The binder covered a surface of ubiquitin-conjugating enzyme E2 6 from Puccinia where a largely uncharged helix face lies beside proline-rich loops. It was an 82-residue minibinder that met this surface with its third and fourth helices.

Target: MASKQAQKRLMKEHAEITKSPPPFIIARPKETNILEWHYILRGPPDTPYFGGEYWGTVTFPPEYPFRPPGIVMMTPSGRFQPAYKICTSMSDYHPDSWNPAWGVSSILTGLLSFMVTDEVATGAVSCSSADRRHYAKASHAHNAANLTFKTIFPEYSNPAKMVDLPNMG

Starting binder: MRSFAEIIDENRDEFRRMPKSDRFMLRAVARRADRSGGRSPSSLDALIALLAILIRRAKRRGRDTSLLIDLLRHAIDFIRRR

All the structures and binding effects described here came from a prediction model, and none from the laboratory. Each round made its edits on the best design so far and was compared with that design.

## Round 1: R31L, R60Y

With R31L and R60Y, predicted affinity was lower, so neither was kept. The binder's R31 had only grazed the target's G169, but R60, on the fourth helix, had formed a salt bridge with the target's E119. Neither replacement held a lasting contact, and the binder moved on the surface. The lost charge pair was the likelier cause.

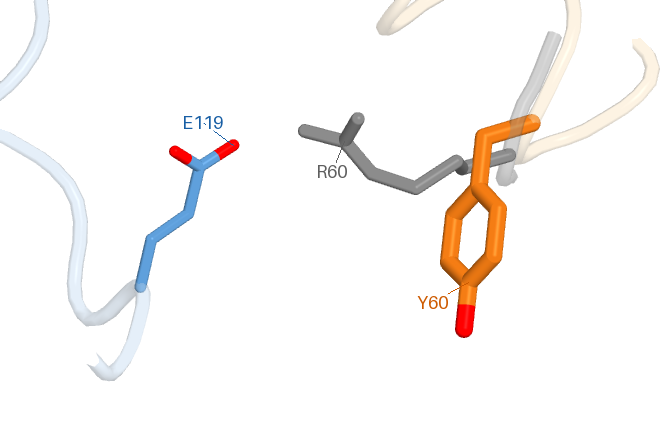
R60Y beside the target's E119, with the old side chain in gray, the new one in orange and target residues in blue. Dashes in these pictures mark polar contacts in a single prediction; the text counts only contacts that most of the models share.

## Round 2: S21K, A28I, A46F

S21K, A28I and A46F left predicted affinity far lower and were discarded. The original small side chains had lain against the target: S21 at V116, A28 at P23 and G169, and A46 at S105. Larger ones may have crowded the interface, but the model could not place this variant reliably, so the cause stayed uncertain.

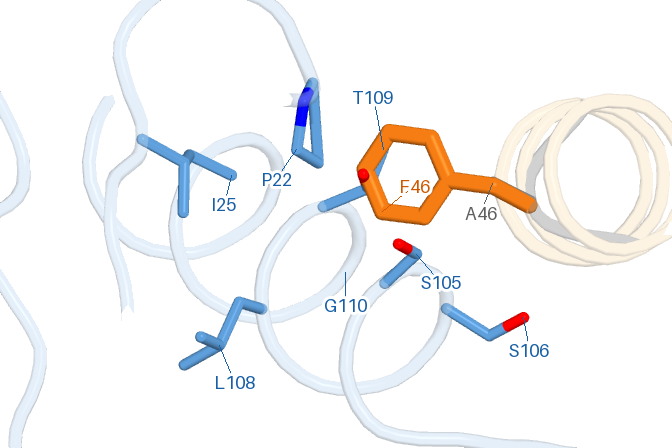
A46F, with the variant laid onto the earlier pose, near the target's S105, S106 and T109.

## Round 3: D45N, L50F

After D45N and L50F, predicted affinity was about the same, and the starting design stayed. On the fourth helix, N45 preserved the backbone hydrogen bond to the target's S106, while F50 pressed against the target's T109 and S113, which leucine had only brushed. The binder's S36 also gained a hydrogen bond to the target's S20. The extra contacts brought no clear benefit.

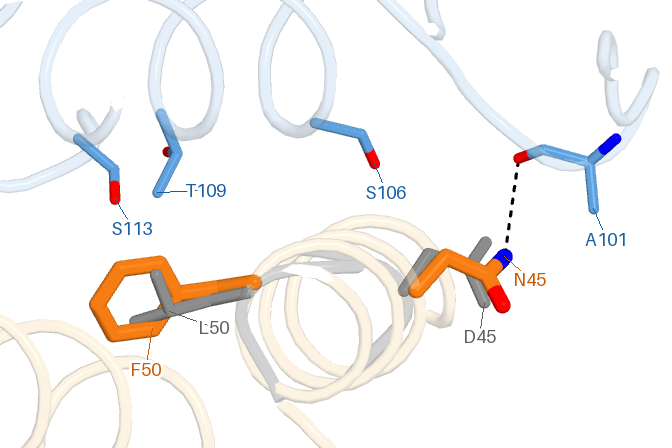
D45N and L50F with the target's S106, T109 and S113.

## Round 4: S21P, D45Q

Predicted affinity was far higher with S21P and D45Q, and both were carried forward. On the third helix, the new proline retained serine's contact with the target's V116 and also reached T47. Q45 kept the backbone bond to the target's S106, and the binder's S36 bonded to the target's S20. A compact, nonpolar ring plausibly suited the valine and threonine, although the two edits were never separated.

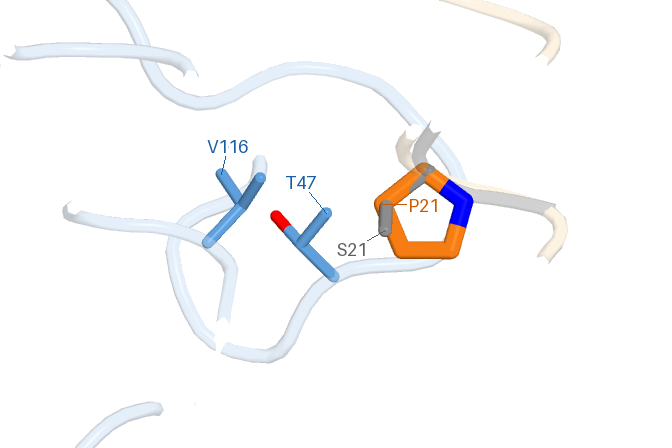
S21P next to the target's T47 and V116.

## Round 5: R32A, I53L

R32A and I53L gave lower predicted affinity and were dropped. From the third helix, R32 had hydrogen-bonded to the target's S20, S105 and loop backbone while lying along P21 and P22. Alanine merely touched the target's P23, and the bonds made by the binder's S36 and A46 disappeared too. L53 met the target's G110 as isoleucine had, which pointed to the missing arginine.

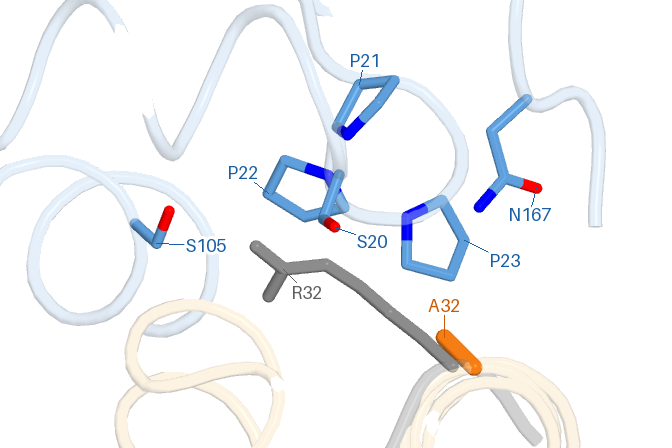
R32A beside the target's S20, P21, P22, P23 and S105.

## Round 6: R32Y, S42K, R57Q

The combination of R32Y, S42K and R57Q made predicted affinity far lower and was set aside. Y32 lay along the target's proline loop but no longer bonded to S105. K42 gave up serine's hydrogen bond to the target's E16 and brought a positive charge near its R9. Q57 bonded to the target's T117 but lacked arginine's links to S113 and E119. Any of these changes could have contributed.

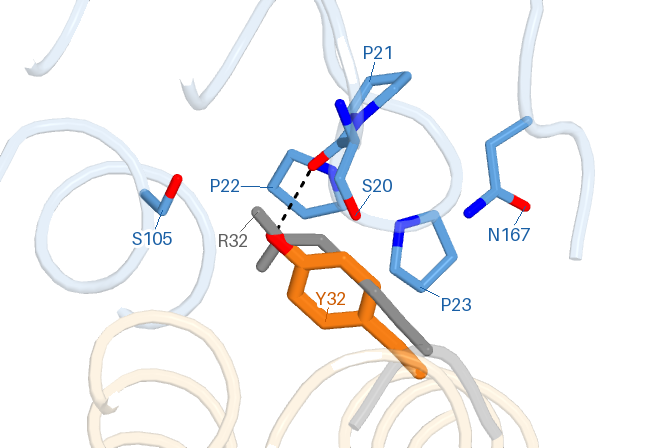
R32Y with the target's S20 through P23 and S105.

## Round 7: M25L

M25L alone produced higher predicted affinity and joined the best design so far. Methionine, on the third helix, had rested against the target's L112, and leucine reached both L112 and S113. Its branched, less flexible side chain probably fitted this helix face more snugly.

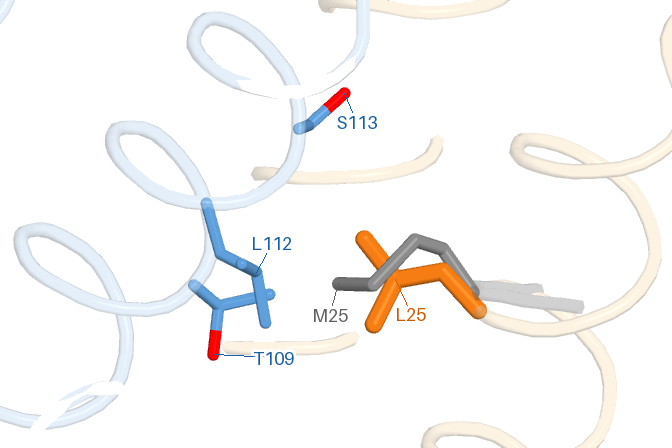
M25L facing the target's T109, L112 and S113.

## Round 8: L50Q, R57T

Predicted affinity came out lower for L50Q and R57T, which were not retained. Q50 only skimmed the target's T109, where leucine had been seated. T57 lost arginine's hydrogen bond to the target's S113 and salt bridge with E119, as might be expected of a short, neutral side chain. New contacts elsewhere evidently did not compensate.

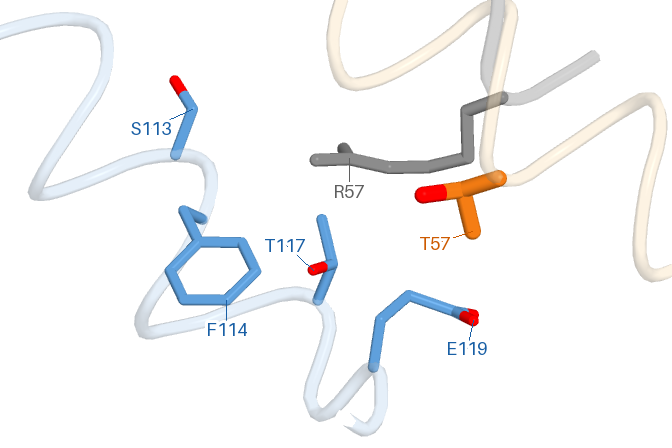
R57T near the target's S113, T117 and E119.

## Round 9: R31I, I53F

R31I and I53F were followed by far lower predicted affinity, and both were abandoned. I31 lost a marginal contact with the target's G169. F53 sat against the target's M90 and G110, which isoleucine now touched only lightly, while the binder's S36 lost its bond to the target's S20. The ring may have disturbed the fit, but the contacts did not clearly explain so large a drop.

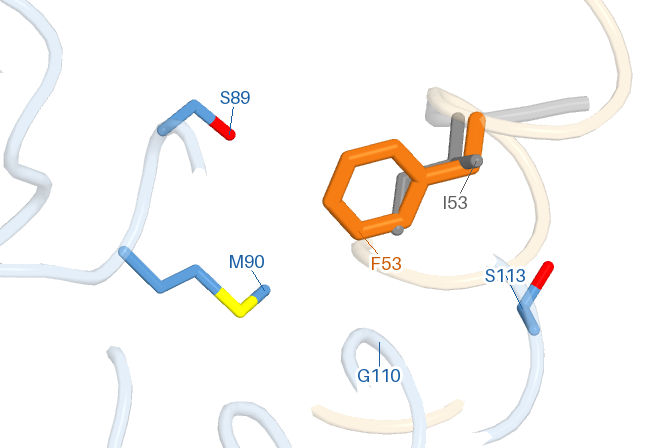
I53F with the target's M90, G110 and S113.

## Round 10: F24V, R80A, R82L

With F24V, R80A and R82L, predicted affinity was higher, and all three were adopted. The binder's phenylalanine had been contacting the target's P45, whereas valine nestled against both P45 and the target's own F24. Binder positions 80 and 82, at the C-terminal end, held no lasting contact before or after. A closer fit for valine was plausible, though removing two positive charges may also have mattered.

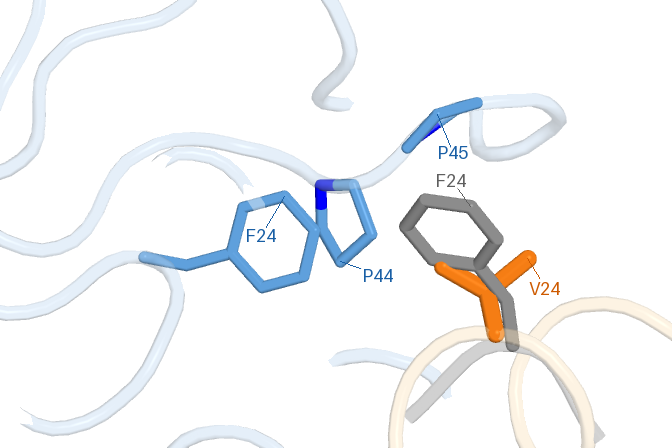
The binder's F24V beside the target's F24, P44 and P45.

## Round 11: S36N, S43Q

S36N and S43Q resulted in far lower predicted affinity and went no further. N36 lost serine's hydrogen bond to the target's S20. Position 43, previously without a stable contact, now bonded to S20 and the loop backbone, while the binder's R32 lost its bonds to S20. Glutamine seemed to compete with arginine for the same partner.

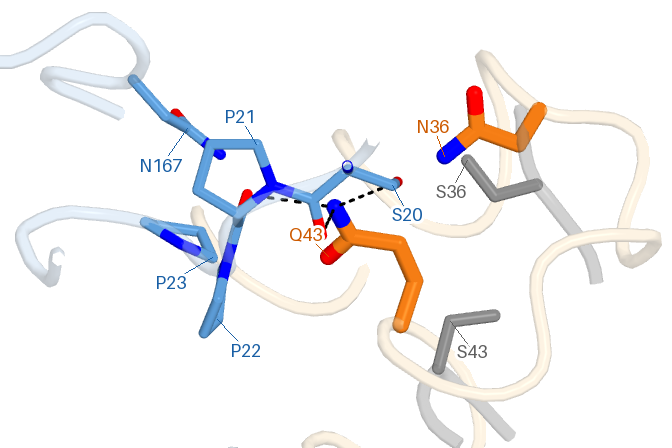
S43Q and S36N around the target's S20, P21 and P22.

## Round 12: R35V

For R35V, predicted affinity was lower, so arginine stayed. Neither side chain engaged the target consistently, yet the binder's neighboring S36 lost its bond to the target's S20. Valine is a poor helix former and may have unsettled this part of the third helix.

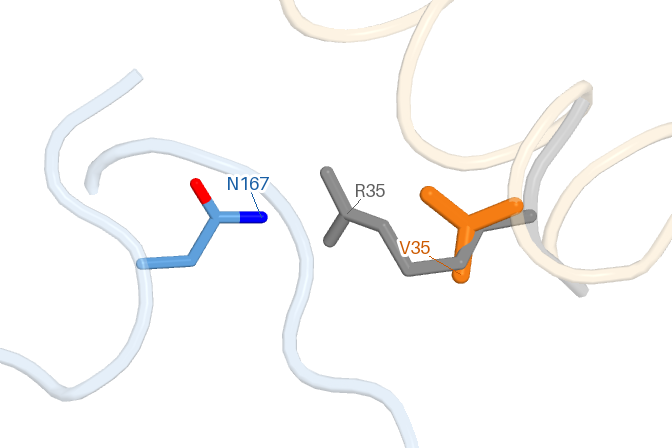
R35V with the target's N167.

## Round 13: A49L, L50N

A49L and L50N sent predicted affinity far lower and were rejected. L49 leaned into the target's M90, W102 and S106, which alanine had scarcely reached. N50 traded leucine's contact with the target's T109 for a hydrogen bond to S113. Meanwhile the binder's P21, S36 and S42 lost their contacts with the target's V116, S20 and E16, respectively, suggesting that local gains had cost the wider fit.

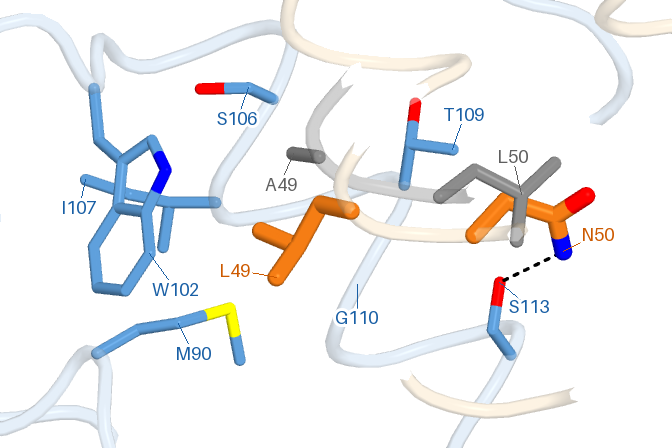
A49L and L50N with the target's M90, W102, S106, T109 and S113.

## Round 14: V29S

Predicted affinity was lower with V29S, and valine was retained. On the third helix, V29 had rested on the target's P23, while serine made only glancing contact with P23 and T109. A small polar group was probably a poor substitute against a nonpolar proline ring.

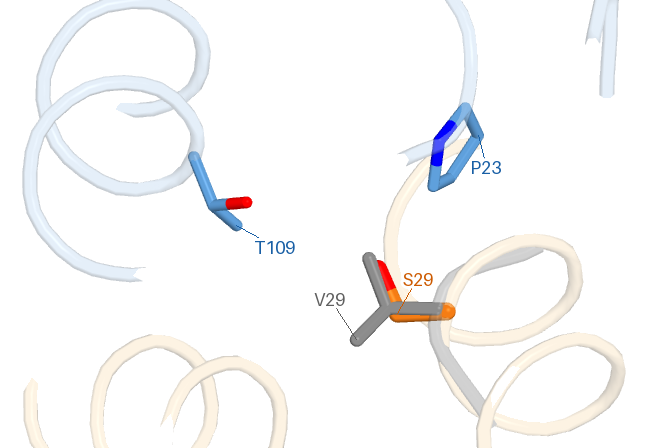
V29S near the target's P23 and T109.

## Round 15: V24I, S43Q

V24I and S43Q yielded far lower predicted affinity and were left behind. I24 touched the target's P45 and D46 but lost its F24. Q43 again bonded to the target's S20, while the binder's R32 lost its bonds to S20 and S105, and S36 also let go of S20. The repeat strengthened the case for competition, without isolating it.

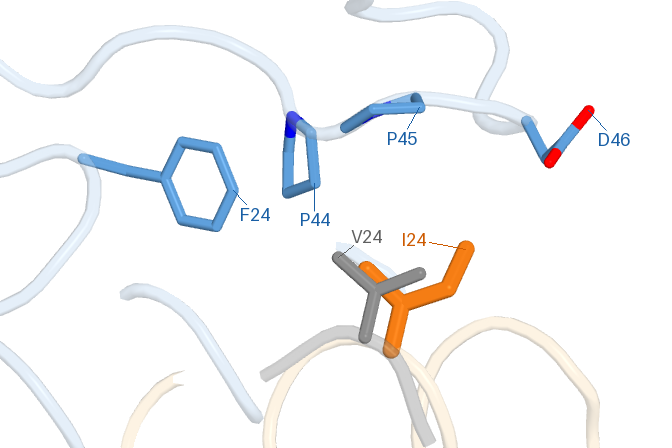
V24I beside the target's F24, P45 and D46.

## Round 16: V24L, I53A, R60Q

Under V24L, I53A and R60Q, predicted affinity was lower, and none was kept. L24 preserved valine's contacts with the target's F24 and P45, while A53 only brushed the target's S113. Q60 lost the salt bridge to the target's E119, although the binder's R56 took one up. The binder's S36, L50 and R57 also lost contacts, so no single edit could be blamed.

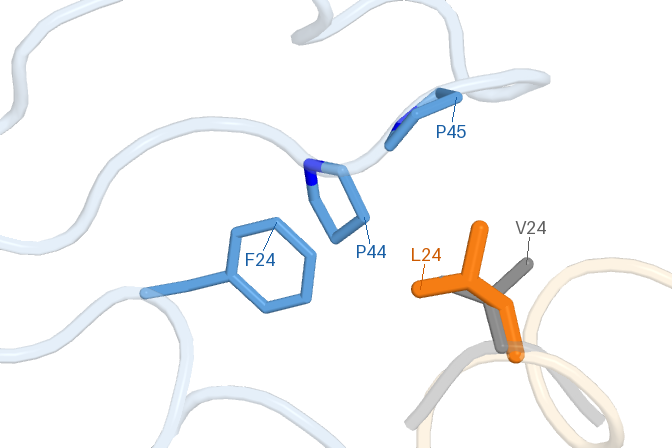
V24L against the target's F24, P44 and P45.

## What the target wanted

The best design overall came from round 10 and carried S21P, F24V, M25L, D45Q, R80A and R82L. Its interface was modelled with confidence, and its predicted affinity was far higher than at the start.

Final binder: MRSFAEIIDENRDEFRRMPKPDRVLLRAVARRADRSGGRSPSSLQALIALLAILIRRAKRRGRDTSLLIDLLRHAIDFIARL

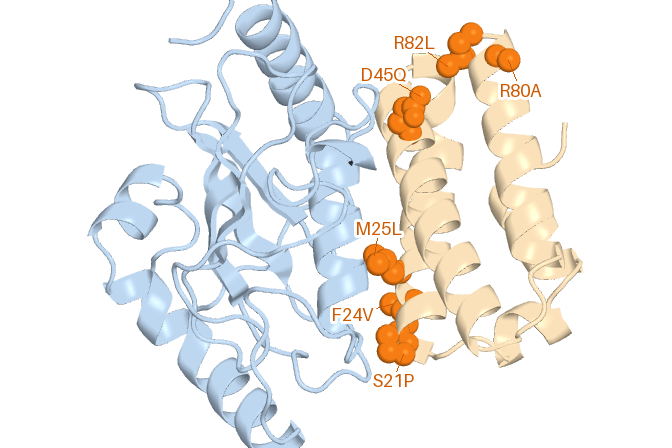
The final complex, with the target in pale blue, the binder in pale orange and side chains that differ from the start as orange spheres.

The predictions favored compact, nonpolar side chains along the binder's third helix: P21 against the target's T47 and V116, V24 against its F24 and P45, L25 against its L112 and S113, and A28 and V29 against its P23. Only positions 25 and 29 among these were tested alone. On the fourth helix, the favored design kept a small A46 at the target's S105 and a nonpolar L50 at its T109.

Around this packing, the predictions favored particular polar partners. The binder's R32 bonded to the target's S20 and S105, its S36 to S20 and its S42 to E16, while its long, positive R57 and R60 paired with the target's E119.

They argued against replacing those arginines, putting valine at binder position 35 or serine at 29, or adding a rival for the target's S20 at position 43. Variants with more bulk at binder positions 28, 46, 49 or 53 also fared poorly, though always with other edits present. New contacts were a poor guide to predicted affinity when they came at the cost of established ones.